The target is the bacterial tRNA threonylcarbamoyladenosine biosynthesis protein TsaE: MSSEGNITVIESFSADDTHALGVTLGQQAKPGDVCTLVGDLGVGKTVLTQGIAEGLGITEPINSPTFTIVQVYEEGRLPFYHFDVYRIGDIEEMDEIGYEDYFYGDGLTMIEWANLIEEILPKKRKEITIEKDLEKGFDYRKITIKEVL

We start from this minibinder: SEIEAALAELRAFQAEAEAGLVSEEFDERVMAYNKELADKGLIDGDLYSEVSNLLKRFPGDQDVALHVLRAMIEYLEERLAAERKAAKKKKKSQ

This is the structural model for those sequences.
Amino acid sequence: MSSEGNITVIESFSADDTHALGVTLGQQAKPGDVCTLVGDLGVGKTVLTQGIAEGLGITEPINSPTFTIVQVYEEGRLPFYHFDVYRIGDIEEMDEIGYEDYFYGDGLTMIEWANLIEEILPKKRKEITIEKDLEKGFDYRKITIKEVL
Amino acid sequence: SEIEAALAELRAFQAEAEAGLVSEEFDERVMAYNKELADKGLIDGDLYSEVSNLLKRFPGDQDVALHVLRAMIEYLEERLAAERKAAKKKKKSQ
């Protein structure tokens, strides 16, 4: 594990481990934090996100919006702005929803599929990647948190 | 085994999707099967939710259908391989 510079690696050996990391991240989140979340289908993105919501004190279910780009949760200690930009056809759709009020606001922003909007991402952000390594077990996940400055 | 039967069904869905036979009705069949696999404990809730969400958000999309089917197949192949590896270890330790 490298604890110096902009990269932190956390090993998870179960969904419970991944969820617990999420709770920690939610408890530590500060106003204006922006995170991107990357990983293959079924890797643990939902489990991590549910943990983050719990760490913020959100008790309602976290659901990806079917027809919207952003879902807002205001129940917890910080607003939680959950973006899923998979359906973006062009960057101007982000302008129409007023993305700057979220990315540069007072909540925790989490962005899935952020590579599709890379040109408008805040320079200061955390990039969270969840990866499998089958040699370490079926349930093993390597979670990398890269601080981009 | 139950995993092998599930893989056969998913590969049949995959063949349909590769042939361009993707529609909202096709997606509904895949979503129903996704739920069946989750109810049986063959796939976990994280994969179930992500597959369901993608199919609902992008109805009739061949690329999305192929993407979720490949993810479901890969998950079960990895699980089957892990179970076979565990069974081999039990035989050696007995």

Every structure and binding outcome here is predicted, not measured.

We begin with E50V. Glu50, on the binder's third helix, lies against the target's Leu41, hydrogen-bonds to its Gly42 backbone and forms a salt bridge with its Lys45. Compared with the starting design, our first template, E50V produces far looser predicted binding. The variant cannot be placed reliably on the target, probably because valine can replace neither polar interaction. We keep glutamate.

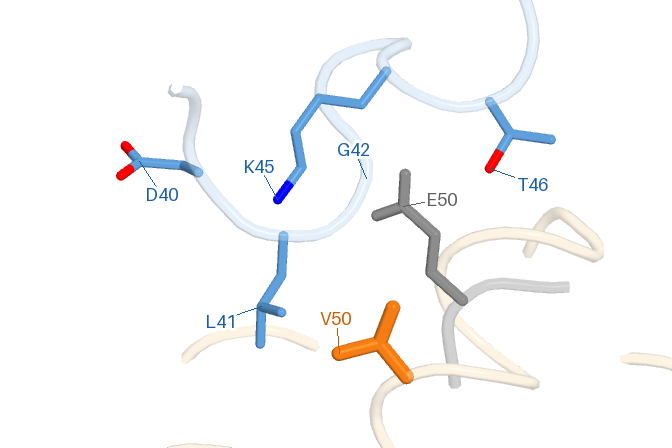
E50V, with the old side chain gray, the new one orange, and target residues including Leu41, Gly42 and Lys45 blue. Each close-up shows one of several predicted models, with close polar atoms joined by dashes; some don't hold up in repeat predictions, and the text doesn't count them.

Next comes R79K, on the fourth helix, where the binder's Arg79 rests against target Phe138. With this substitution, the complex is expected to form about as readily. Lysine still reaches the ring, suggesting that either long side chain will serve. Some contacts drop out elsewhere, including the salt bridge to target Lys45, at no apparent cost. The template stays.

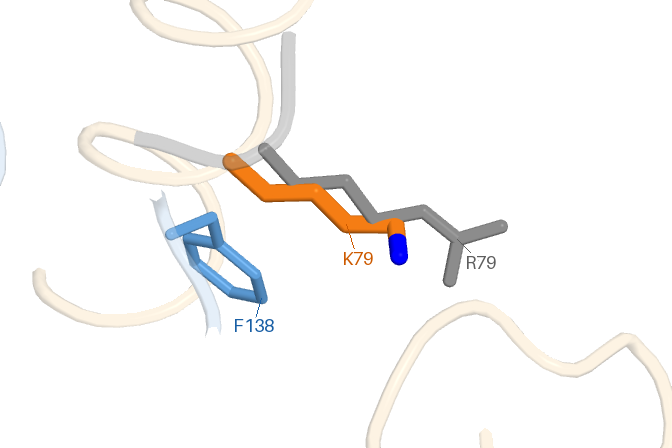
R79K beside target Phe138.

Now we pair D44F with L47V. The binder's Asp44 sits in a loop without a steady partner, while its Leu47 presses on target Leu41 and Gly42. Against the template, the predicted outcome is a loss. No dependable arrangement emerges. Valine may be too short or phenylalanine too bulky, and we keep neither.

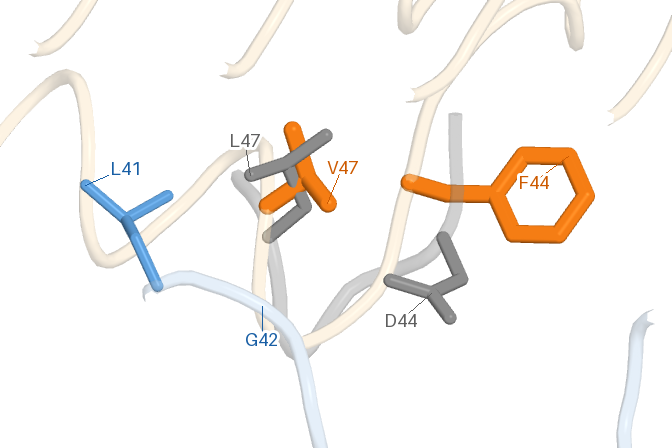
L47V and D44F near target Leu41 and Gly42.

The next step combines E50R, replacing the partner of target Lys45, with V64S, at a fourth-helix residue that grazes target Tyr86. Compared with the template, the pair produces much looser computed binding. The binder's placement becomes uncertain. Putting a positive charge beside that lysine is the likely trouble, though the serine could contribute. Both are dropped.

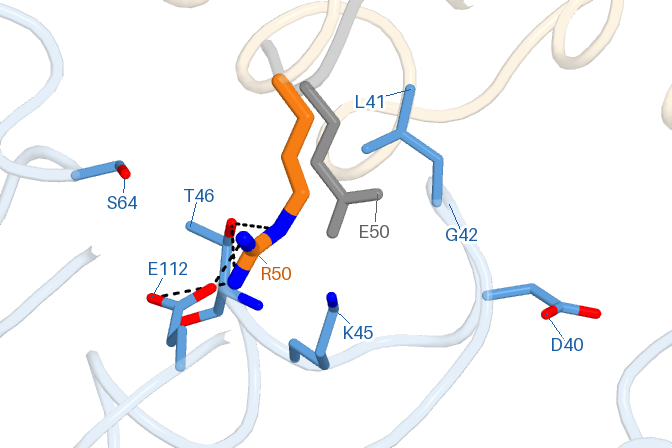
E50R among target residues including Lys45, Thr46 and Glu112.

What about D44S alone, at that loop aspartate with no steady contact? If the binder undergoes this substitution, its complex is predicted to form more readily. Serine only brushes target Gly42, so contacts explain little; perhaps a small, uncharged residue sits more comfortably beside the target's glycine-rich loop. This becomes the template.

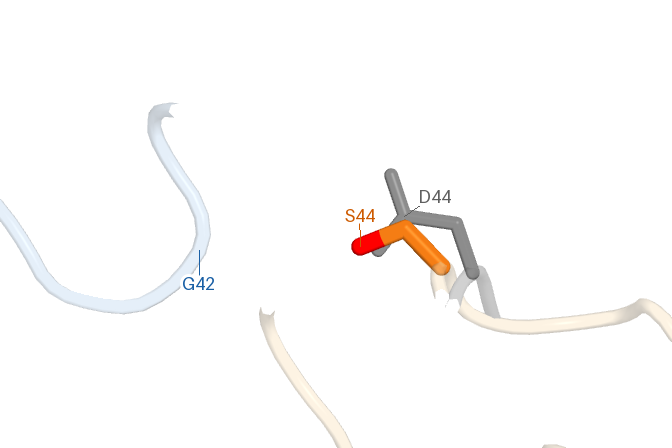
D44S beside target Gly42.

Now take A71L, E78I, R79L and K85R, all on the fourth helix. The binder's Ala71 touches target Leu41, and its Glu78 pairs with target Lys132 while lying against target Leu134 and Phe138. Binder Arg79 shares that ring, and binder Lys85 has no regular partner. The predicted outcome, relative to the template, is a large loss. There is no reliable model of the complex. Crowding at target Leu41 and removal of the salt bridge are both plausible causes, and the whole set is discarded.

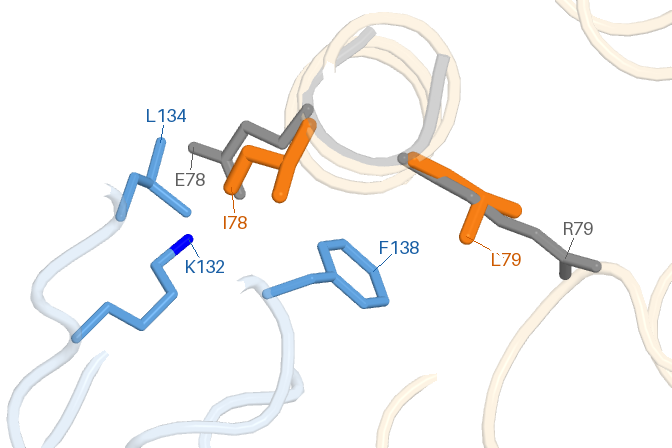
E78I and R79L, laid onto the earlier design's pose, with target Lys132, Leu134 and Phe138.

K85R returns, this time with L54I. The binder's Lys85 is still free, and its Leu54, on the third helix, contacts target Leu41 and Tyr86. Compared with the template, these substitutions produce looser predicted binding. Isoleucine keeps only the tyrosine contact, the arginine skims target Leu134, and binder Asp46 loses its hydrogen bond to the backbone of target Thr46. Leucine's shape probably spans the hydrophobic patch better. The template stands.

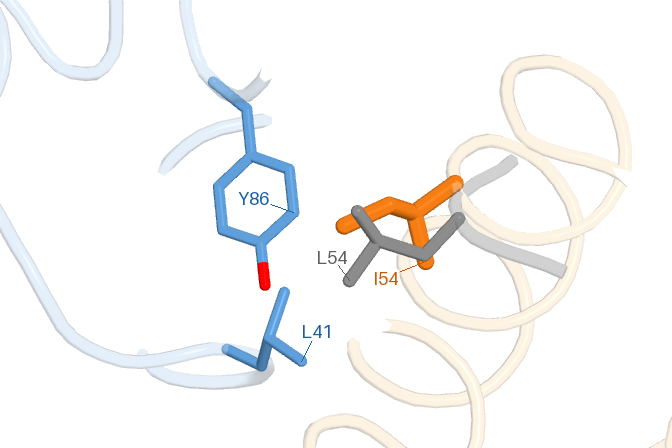
L54I with target Leu41 and Tyr86.

Next is R79P, again replacing the arginine that leans on target Phe138. With this substitution, the complex is expected to form far less readily, and no clear placement is found. Since lysine is tolerated here, the likely problem is that proline disrupts the helix and lacks a long side chain. We leave it behind.

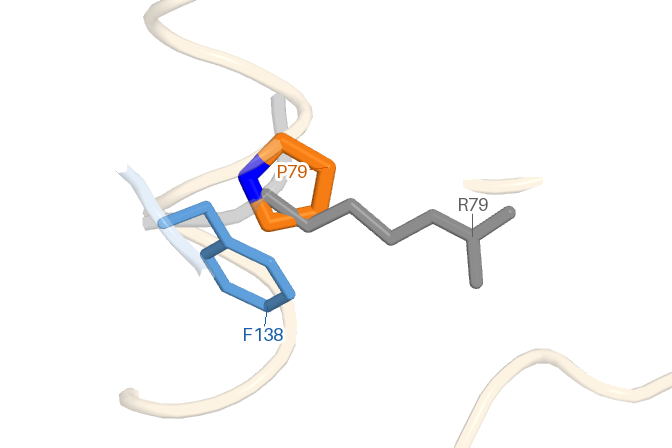
R79P, laid onto the earlier design's pose, beside target Phe138.

We turn to S49Q and K56R on the third helix. The binder's Ser49 has no steady contact, and its Lys56 just grazes target Thr66. With the template as the comparison, the computed outcome is a gain. Glutamine lightly touches target Thr46 and Gln50, and arginine brushes target Phe67. Extra reach at the interface's edge may help, but we cannot credit either alone. Both enter the template.

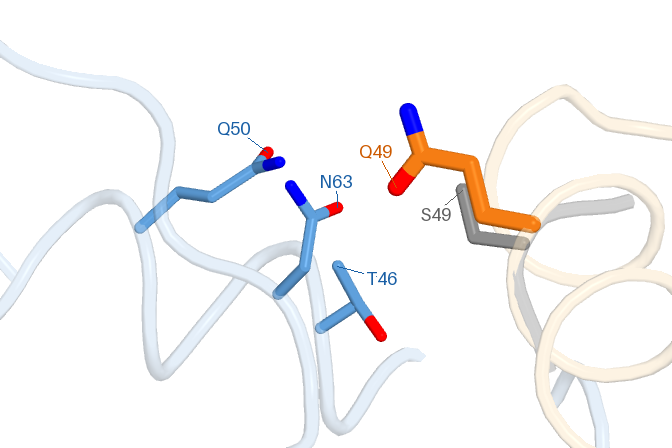
S49Q with target Thr46, Gln50 and Asn63.

Then come F58Y and Y75R. The binder's loop residue Phe58 lies against target Tyr86 and Arg87, and its Tyr75, on the fourth helix, against target Phe138. Compared with the template, the pair produces far looser modelled binding. The binder finds no dependable position. Losing the contact between aromatic rings at target Phe138 may be responsible, or the added hydroxyl may fit poorly. Neither is kept.

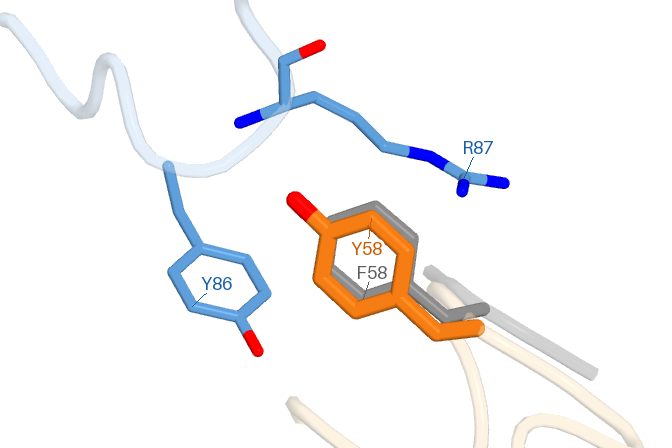
F58Y with target Tyr86 and Arg87.

Now consider S44W with E50R. The binder's Ser44 brushes target Gly42, and its Glu50 still engages target Leu41, Gly42 and Lys45. If the binder undergoes both, its complex is predicted to form much less readily, with no trustworthy placement. The charge reversal is again the main suspect, although tryptophan could also crowd the loop. The template is unchanged.

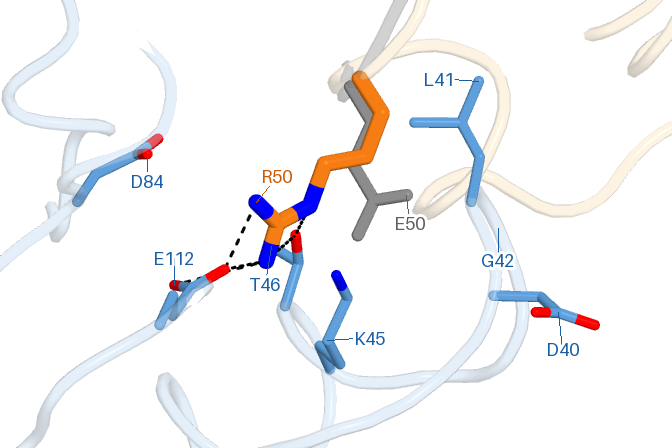
E50R among target residues including Lys45, Asp84 and Glu112.

The next step is Q49S with F58N. The binder's Gln49 skims target Thr46 and Gln50, and its Phe58 rests on target Tyr86 and Arg87. Against the template, the predicted outcome is a wash. Serine has no steady partner, while asparagine leaves the tyrosine but touches and hydrogen-bonds to target Arg87. That bond may offset the lost contacts. The template keeps Gln49 and Phe58.

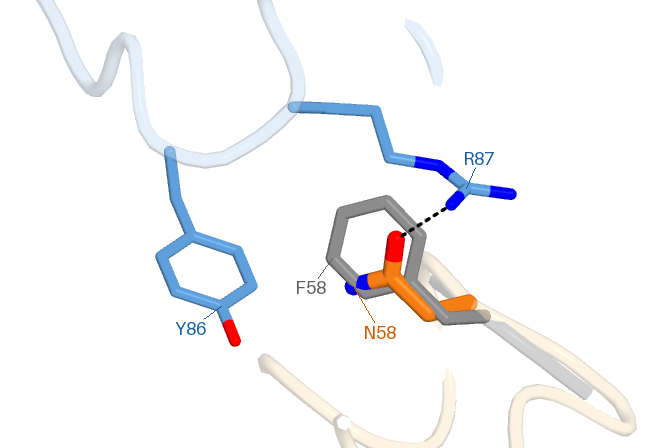
F58N with target Tyr86 and Arg87.

Next we have H67E and S93N, both on the fourth helix. The binder's His67 sits against target Leu41, and its Ser93 has no regular contact. Compared with the template, they produce tighter predicted binding. Glutamate only grazes target Leu41 and Tyr86, and asparagine stays free. Binder Val64 now meets target Arg87, while binder Asp46 loses a hydrogen bond to target Thr46. The helix may settle more favorably, though the contacts offer no clear explanation. We carry both forward.

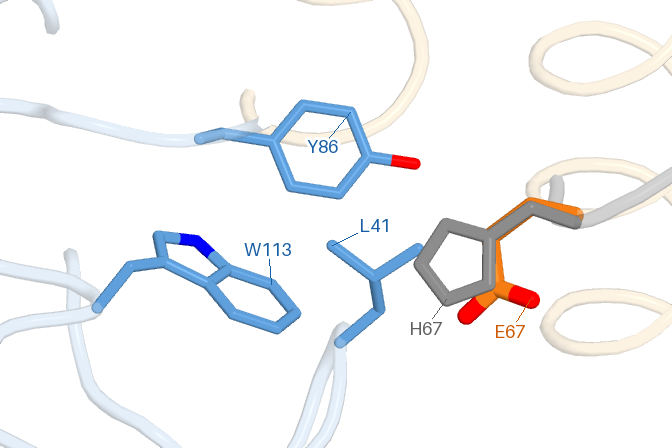
H67E with target Leu41, Tyr86 and Trp113.

Now E18Q, M31L, N53S and R79K arrive together. The binder's Glu18 and Met31, on the first and second helices, have no steady target contact. Its Asn53, on the third, skims target Ser64, Pro65, Thr66 and Asp84, and its Arg79 rests on target Phe138. With these substitutions, the complex is expected to form more readily.

The first two positions remain free, serine brushes only target Ser64, and lysine keeps the ring contact. Binder Arg57 regains a hydrogen bond to the backbone of target Pro65. Binder Arg70 gains a salt bridge to target Asp40, although binder Glu67 also nears that negative charge. The smaller serine may let its neighbors settle in, but its effect is not isolated. All four join the template.

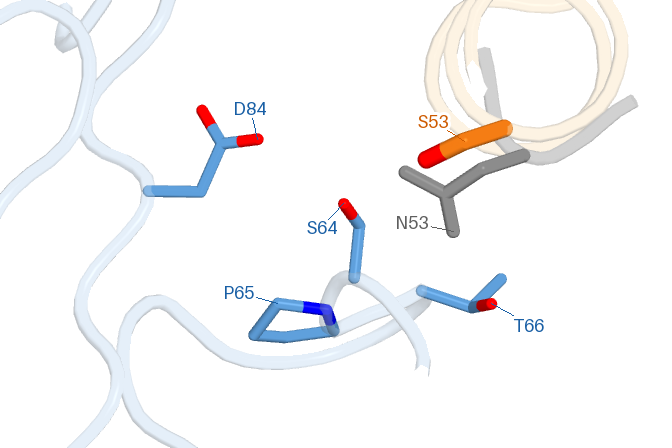
N53S with target Ser64, Pro65, Thr66 and Asp84.

Another step combines L54F, R56K, D63F and E74D. The binder's Leu54 contacts target Leu41 and Tyr86, and its Arg56 now has no steady partner. On its fourth helix, Asp63 grazes target Arg87 and Glu74 sits near the like charge of target Asp40. Relative to the template, the computed outcome is a large loss.

Yet binder Phe54 keeps both partners, binder Phe63 meets target Tyr86, and binder Lys56 brushes target Thr66 and Phe67. The new aspartate is free, and binder Glu50 even gains hydrogen bonds to target Thr46. These contacts don't explain the result, though the added rings might strain the fit. We keep none of these substitutions.

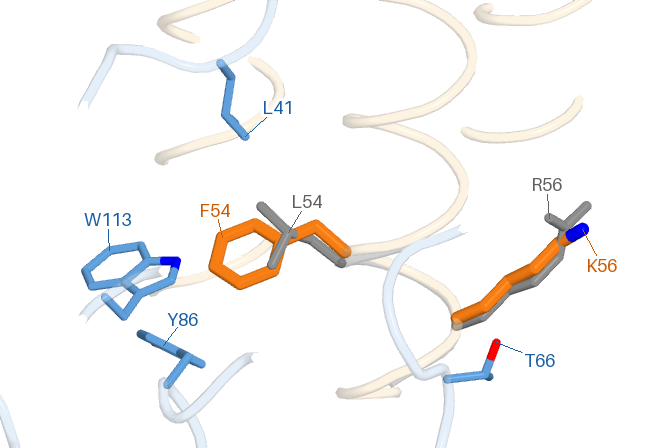
L54F and R56K with target Leu41, Thr66, Tyr86 and Trp113.

Now take D46S with E74L. The binder's Asp46, on the third helix, nestles against the target's glycine-rich loop and hydrogen-bonds to the backbone of target Gly44, Thr46 and Val47. Binder Glu74 lies near target Asp40. Compared with the template, the pair produces looser predicted binding. Serine only skims the loop, leucine grazes target Lys132, and binder Arg70 loses its salt bridge. Some like-charge contacts vanish and binder Glu50 gains a hydrogen bond to target Thr46, but the lost backbone bonds and salt bridge probably matter more. The template holds.

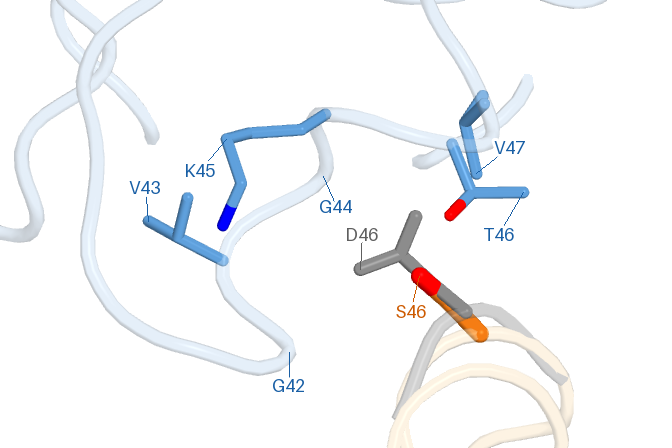
D46S with target residues Gly42 through Val47.

That template is our best design, predicted to bind far better than the start. It carries E18Q, M31L, D44S, S49Q, N53S, K56R, H67E, R79K and S93N: SEIEAALAELRAFQAEAQAGLVSEEFDERVLAYNKELADKGLISGDLYQEVSSLLRRFPGDQDVALEVLRAMIEYLEEKLAAERKAAKKKKKNQ

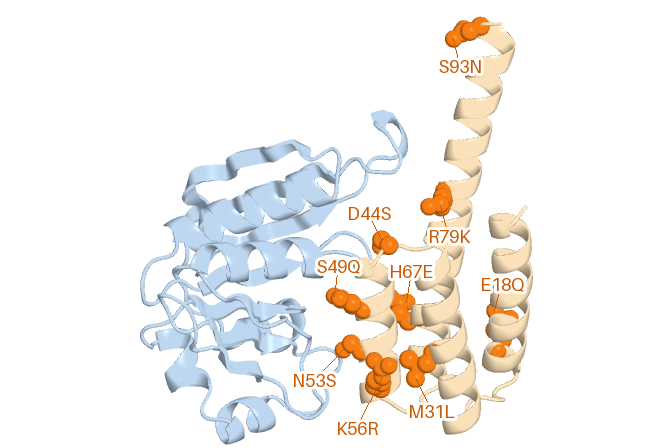
The whole final complex, with the target pale blue, the binder pale orange and the side chains that differ from the start as orange spheres.

So what does TsaE want from a binder? The predictions favor acidic side chains at its glycine-rich loop, with binder Asp46 meeting the backbone and binder Glu50 facing target Lys45. They favor leucines at binder positions 47 and 54 and a small residue at 71 around target Leu41. Against target Phe138, the best design keeps an aromatic ring at 75 and a long side chain at 79, where lysine and arginine both serve. Salt bridges complete the modelled interface: binder Arg57, Asp61, Arg70 and Glu78 pair with target Asp84, Arg87, Asp40 and Lys132, respectively.

At the binder's edges, the predictions prefer serine to aspartate at 44 and appear to accept phenylalanine or asparagine at 58. They argue most clearly against replacing the glutamate at 50 or putting proline at 79. More tentatively, because those substitutions came in groups, they disfavor shortening 46 or 47, reshaping 54, removing the ring at 75, and adding bulk at 44 or 71.